Student: The target is a HEPN domain-containing protein from Chloroflexota: MSFDWSDYLKLAEALTRDPVSPGPEEASLRTAISRAYYAAYRSASNLAASRGEIVPSGLASDHGLVIAHFRNATDPARRKIGAGLSRLRGNRNKADYDDVFTGRPADTARSSVALARNILNALGSL

The starting nanobody, numbered sequentially along its chain, is: QVQLQESGGGLVQPGGSLRLSCTASESLSSILYMGWYRQISGKERELVARINTRTGRTDYSDSVKGRFTITRDNTKNTVYLQMNSLKRGDTAVYYCNALVVSEDSDENIWGQGTQVTVSS

Co-folded model of the target and the binder:
Amino acid sequence: MSFDWSDYLKLAEALTRDPVSPGPEEASLRTAISRAYYAAYRSASNLAASRGEIVPSGLASDHGLVIAHFRNATDPARRKIGAGLSRLRGNRNKADYDDVFTGRPADTARSSVALARNILNALGSL
Amino acid sequence: QVQLQESGGGLVQPGGSLRLSCTASESLSSILYMGWYRQISGKERELVARINTRTGRTDYSDSVKGRFTITRDNTKNTVYLQMNSLKRGDTAVYYCNALVVSEDSDENIWGQGTQVTVSS
Repeated sequence: MSFDWSDYLKLAEALTRDPVSPGPEEASLRTAISRAYYAAYRSASNLAASRGEIVPSGLASDHGLVIAHFRNATDPARRKIGAGLSRLRGNRNKADYDDVFTGRPADTARSSVALARNILNALGSL
Repeated sequence: QVQLQESGGGLVQPGGSLRLSCTASESLSSILYMGWYRQISGKERELVARINTRTGRTDYSDSVKGRFTITRDNTKNTVYLQMNSLKRGDTAVYYCNALVVSEDSDENIWGQGTQVTVSS
């Protein structure tokens, strides 16, 4: 059975609402930010591939490929998805790699989850 | 850096045909789309045709659909634009374009431009 990537968004929503506390509250929020991106990214990649719009390599370069595909599409709906994926990736990079999180992790988690939900809904309407 | 070598173009009568070609200096593996935009005098540059270098899917502007055909030759890193049933309104400078994708960015690379003039 294949994994449902939208379950990462459900997890991200839960962690944003109820981060583990006391203790690793920021880790919970960073996890939510990261998984919100992957839920949106993997769902977008799978849809585009299933329609023959991209040929993923299975490598890290696929992130740029998928985002470029949507950002440079001829229709506005796909371009909006691409812009959202790019923003989510920026937030994920901060959450996964920065020793000091610039800004408020809870605010970023809420915005990342909301944006990922919008992207999943937009993908469903293509 | 990817560089684009254009050829073709020129003067043709209405109803005539021309074929443009564009060769990339490197393998098409880093390129998502290759194709042509055109700039009609007094207007902004607009898409004419492009081809996805991996899937072969094409996009055409409505104004050229049915008259122009874009194709690729992956062994030569080259795309071709066959332009049939040319009209005076097709007179423009045609720019080869490649959309180059890296891990963290995408970038449009442009050729020097090729004049196409449709005139009797």

Tutor: The structures and the effects of each sequence change are computed predictions, not measurements.

Student: Does predicted binding survive V101F in the nanobody intact?

Tutor: Yes, and it improves. In CDR3, Val101 rests against the target's helical Gly64 and Ala68. Phenylalanine keeps both and also reaches Leu65, probably because these small residues leave room for a ring. This becomes the best design so far.

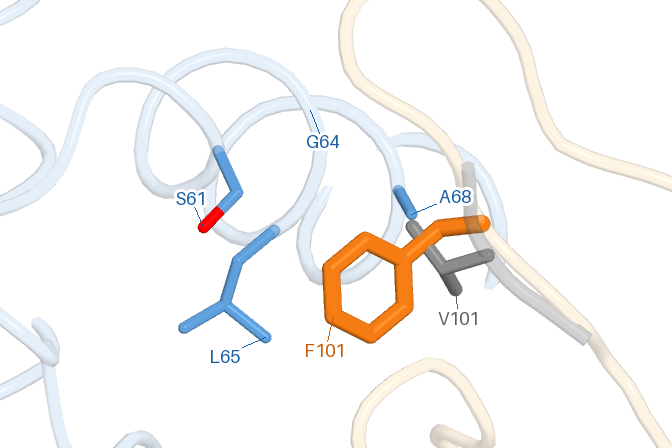
V101F beside target Ser61, Gly64, Leu65 and Ala68, with the old side chain gray, the new one orange and target residues blue. Here and below, any dashes link polar atoms that lie close in one sampled model; the text follows the consensus of the predictions, so the two can differ.

Student: Would you expect E103D to destabilise the complex?

Tutor: No, stability likely stays about the same. Aspartate keeps this CDR3 position's backbone hydrogen bond to target Arg89 and adds a salt bridge to it. That brings no evident gain, so Glu103 stays.

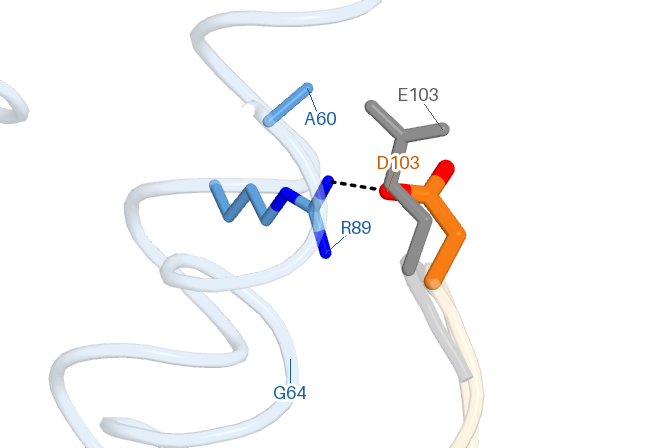
E103D with target Ala60, Gly64 and Arg89.

Student: Would L32T with S105W make a stronger or a weaker candidate?

Tutor: Far weaker, the prediction suggests. Leu32 in CDR1 lies against target Ala68, while Ser105 in CDR3 has no lasting contact. The variant cannot be placed reliably, so we can't tell whether the smaller, polar threonine or the bulky tryptophan is responsible. Neither is kept.

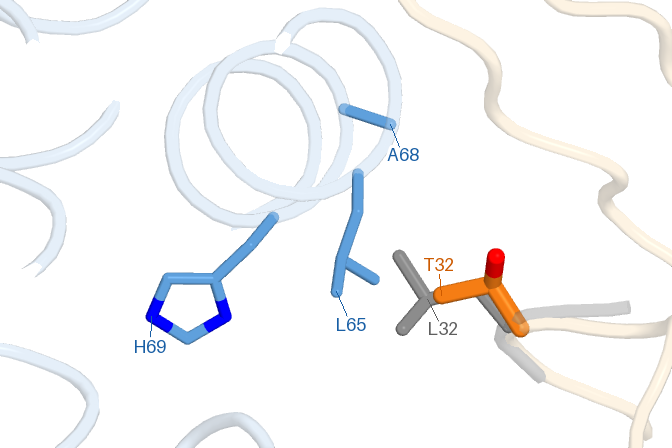
L32T, overlaid on the earlier design's pose, with target Leu65, Ala68 and His69.

Student: Does modelled binding come through R57G and F101V intact?

Tutor: No, it weakens. Glycine gives up the contact between Arg57 in CDR2 and target Glu53, and valine no longer reaches target Leu65. The reversal at 101 fits the first step, but glycine may contribute too. Both are dropped.

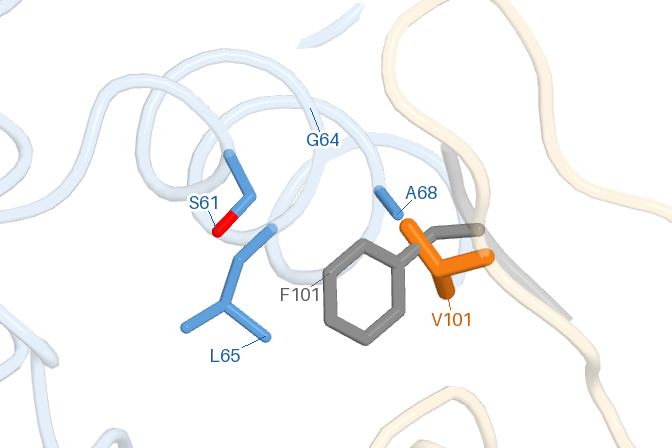
F101V with target Ser61, Gly64, Leu65 and Ala68.

Student: Would you expect R57Q to destabilise the complex?

Tutor: No, predicted stability hardly moves. Glutamine also loses the contact with target Glu53, which suggests that this contact and the positive charge matter little. With nothing gained, Arg57 remains.

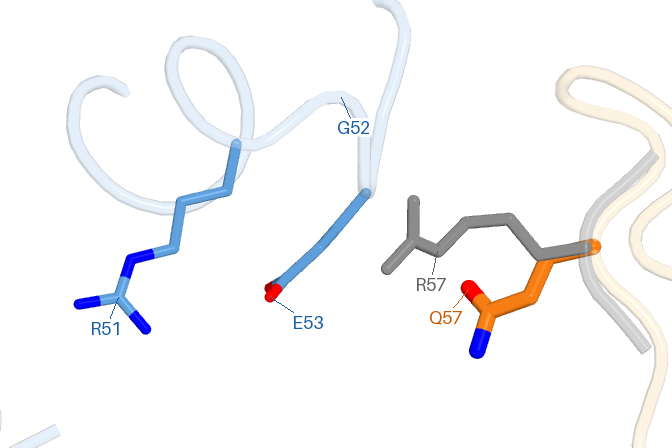
R57Q with target Arg51, Gly52 and Glu53.

Student: Is a variant with R54Q and D106E a stronger or a weaker candidate?

Tutor: Stronger, by the prediction. Arg54 in CDR2 only grazes target Val55 and Leu65; glutamine settles against both and hydrogen-bonds to the Val55 backbone. In CDR3, the longer Glu106 keeps aspartate's contact with target Ala68 and salt bridge to Arg71, and lies closer along that arginine, but loses the hydrogen bond to Asn72.

Meanwhile, the binder's Phe101 shifts from target Ala68 toward Ser61, and its Arg57 bonds to the target's Arg51 backbone. The credit can't be divided, and both changes enter the best design so far.

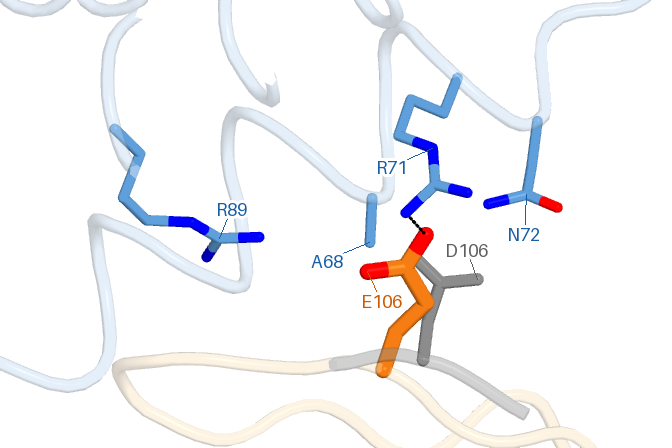
D106E with target Ala68, Arg71, Asn72 and Arg89.

Student: Does predicted binding now survive F101V alone?

Tutor: No, it weakens. Valine touches target Gly64 and Ala68 but misses Ser61 and Leu65, which the ring covers. Broad coverage of this helix seems valuable, so Phe101 stays.

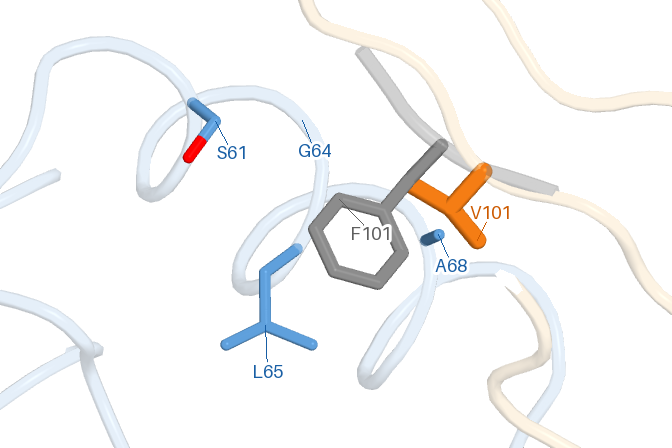
F101V with target Ser61, Gly64, Leu65 and Ala68.

Student: Would you expect L32F to destabilise the complex?

Tutor: Yes, the complex is likely much less stable. Leu32 now touches target Ala68 and His69, and phenylalanine adds Leu65. However, binder Gln54 slips off target Val55, and binder Glu106 loses its packing against Arg71. The ring may be too bulky here, so leucine is retained.

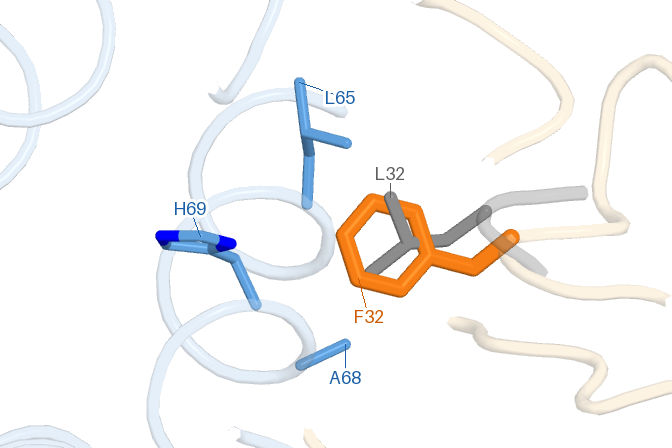
L32F with target Leu65, Ala68 and His69.

Student: Would L32E with Y33H be a stronger or a weaker candidate?

Tutor: Far weaker, it seems, with no dependable predicted pose. In CDR1, Leu32 contacts target Ala68 and His69, while Tyr33 just brushes His69. Putting a charge where leucine packs could be costly, but histidine's share is unknown. Both are discarded.

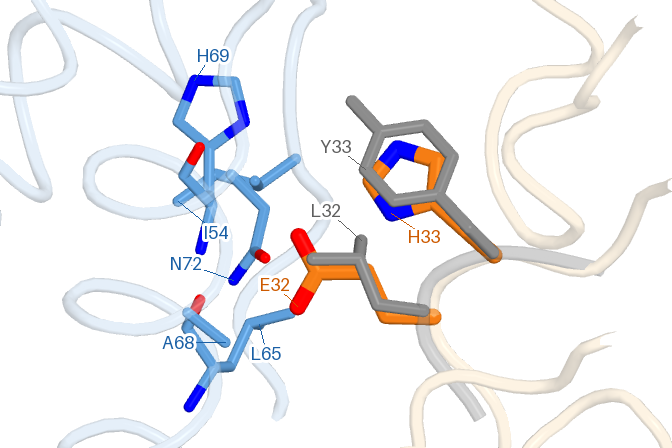
L32E and Y33H, overlaid on the earlier design's pose, with target Ile54, Leu65, Ala68, His69 and Asn72.

Student: Does computed binding hold up under Q54L and D59F?

Tutor: No, it weakens. Leucine cannot make Gln54's side-chain hydrogen bond to the target's Val55 backbone, and scarcely reaches Val55 or Leu65. Phe59 in CDR2 touches target Thr74, as aspartate does. The lost bond is a plausible cause, though not an isolated one, and neither change is kept.

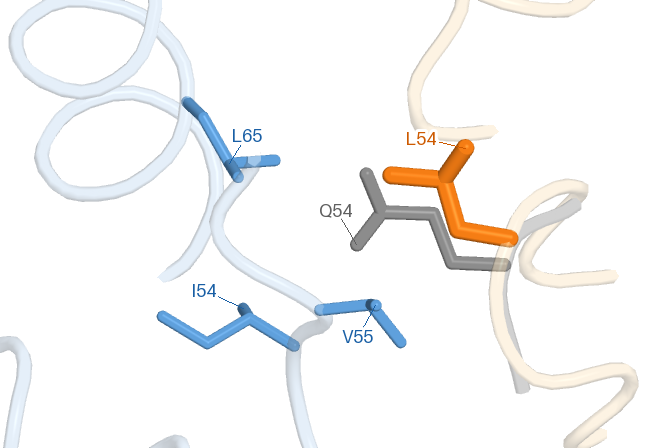
Q54L with target Ile54, Val55 and Leu65.

Student: Would you expect L99Q to destabilise the complex?

Tutor: Yes, it is likely destabilised. Leu99 in CDR3 leans on target Asn72, and glutamine adds a hydrogen bond there. Elsewhere, binder Glu106 gains contacts, including a salt bridge to target Arg89, while binder Arg57, Asp59 and Glu103 each lose one. The new bond may not repay burying a polar group, so Leu99 stays.

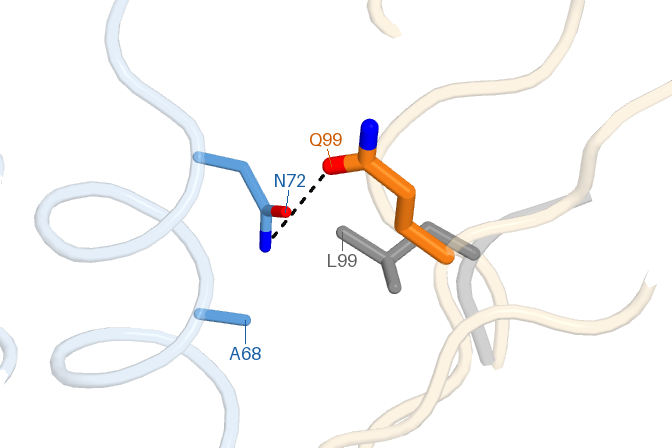
L99Q with target Ala68 and Asn72.

Student: Does L99Y with S105G give a stronger or a weaker candidate?

Tutor: Far weaker, as modelled. Tyrosine keeps the contact with target Asn72, hydrogen-bonds to it and reaches Ala68. Ser105 only skims target Gly64 and Arg89, and glycine skims just Arg89. Binder Glu103 loses its backbone bond to Gly64, and binder Gln54 its packing on Val55. Crowding by tyrosine or a looser loop from glycine could be responsible; both are set aside.

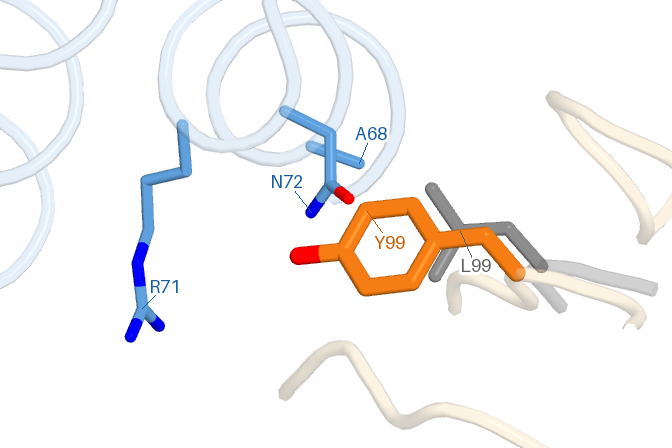
L99Y with target Ala68, Arg71 and Asn72.

Student: Does predicted binding survive R57G and F101V in the present design?

Tutor: No, it weakens. Glycine removes the bond to the target's Arg51 backbone, valine gives up target Ser61 and Leu65, and binder Gln54 loses its packing. F101V alone is already unfavorable, so glycine need not be the cause. The best design so far stands.

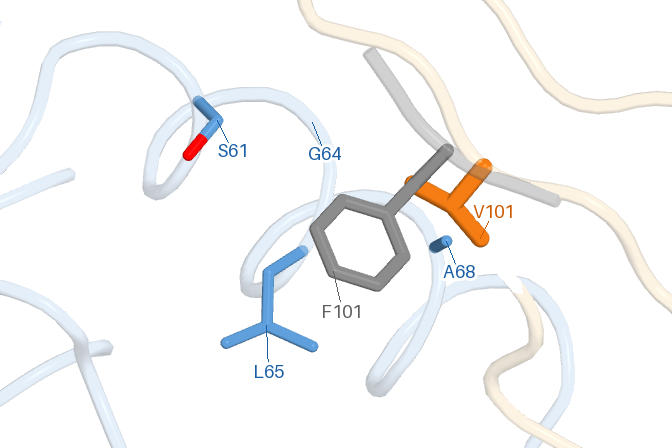
F101V with target Ser61, Gly64, Leu65 and Ala68.

Student: Would you expect N52I to destabilise the complex?

Tutor: Yes, the predicted loss is large. Asn52 in CDR2 hydrogen-bonds to the backbone of Glu53 in a target loop. Isoleucine has no amide to do that and makes only a glancing contact. Its branched side chain may also disturb CDR2, so asparagine stays.

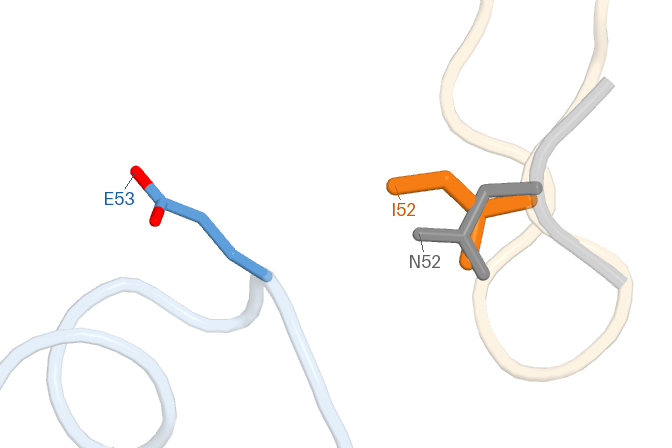
N52I with target Glu53.

Student: Would T55I with F101Y be a stronger or a weaker candidate?

Tutor: Stronger, the prediction says. Thr55 in CDR2 touches target Glu53 and Ile54, whereas isoleucine touches only Glu53. Tyr101 covers target Ser61, Gly64 and Leu65, just as phenylalanine does. Binder Glu106 gains target Gly64, Ile67 and a salt bridge to Arg89, but does so in weaker variants too, so the contacts don't explain the improvement.

Binder Arg57 and Asp59 lose their contacts, and Asn52 its hydrogen bond, suggesting that N52I costs more than that bond alone. Both changes join the best design so far.

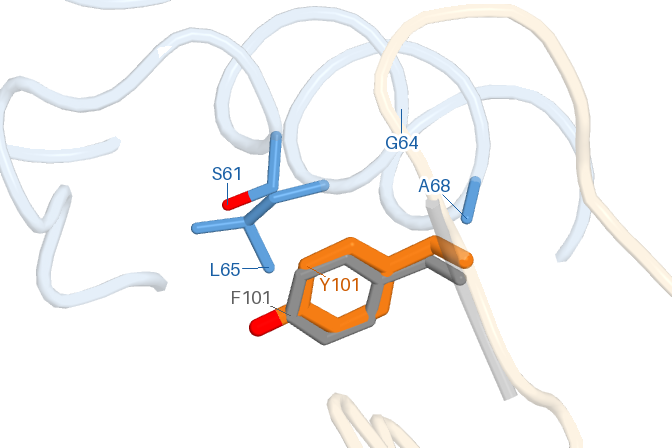
F101Y with target Ser61, Gly64, Leu65 and Ala68.

Student: Does modelled binding survive Y101W and S102R intact?

Tutor: No, it weakens greatly. Tryptophan covers the same target residues as tyrosine. Next door in CDR3, Ser102 makes a backbone-to-backbone hydrogen bond with target Gly64, which disappears with arginine. Binder Leu32 also loses target His69, and binder Gln54 its packing on Val55. Either larger side chain might prise the surfaces apart, and neither is kept.

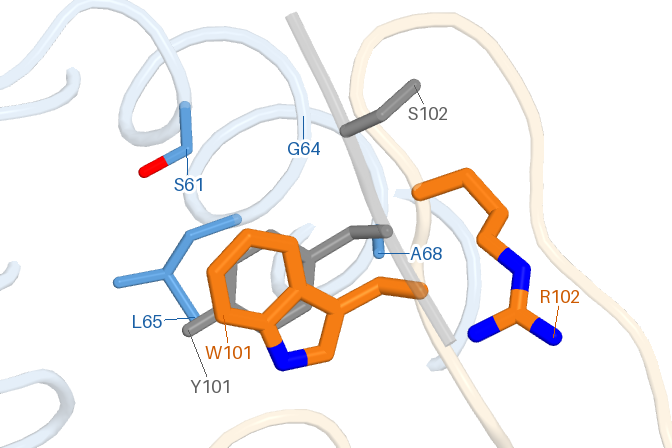
Y101W and S102R with target Ser61, Gly64, Leu65 and Ala68.

Student: Which design comes out best overall?

Tutor: The one carrying R54Q, T55I, V101Y and D106E, which has a confidently modelled interface and is predicted to bind far better than the start: QVQLQESGGGLVQPGGSLRLSCTASESLSSILYMGWYRQISGKERELVARINTQIGRTDYSDSVKGRFTITRDNTKNTVYLQMNSLKRGDTAVYYCNALVYSEDSEENIWGQGTQVTVSS

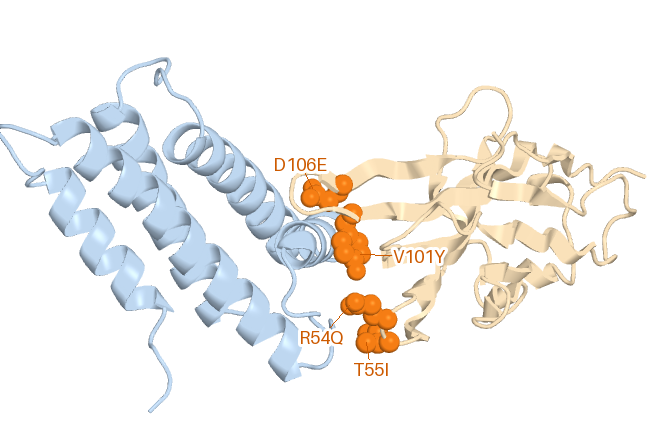
The whole final complex, with the target pale blue, the binder pale orange and side chains that differ from the start as orange spheres.

Student: So what does this target want from a binder?

Tutor: The predictions favor covering its helical face from Ser61 to Asn72. Binder position 101 does best with phenylalanine or tyrosine over target Ser61, Gly64 and Leu65, while leucine suits both 32, against Ala68 and His69, and 99, against Asn72.

Around that core, they favor binder Asn52 near the target's loop, Gln54 bonding to the Val55 backbone, and Glu106 facing Arg71 and Arg89, though the last two are introduced together. The best design also keeps backbone bonds from binder Ser102 to target Gly64 and from binder Glu103 to Arg89, plus a bond from binder Arg50 to the Asn72 backbone. Position 57 tolerates glutamine, and 103 aspartate.

The predictions argue against valine at 101, phenylalanine at 32, glutamine at 99 and isoleucine at 52, and against enlarging 101 and 102 together. On this surface, an extra contact is no sure gain, especially when existing ones slip.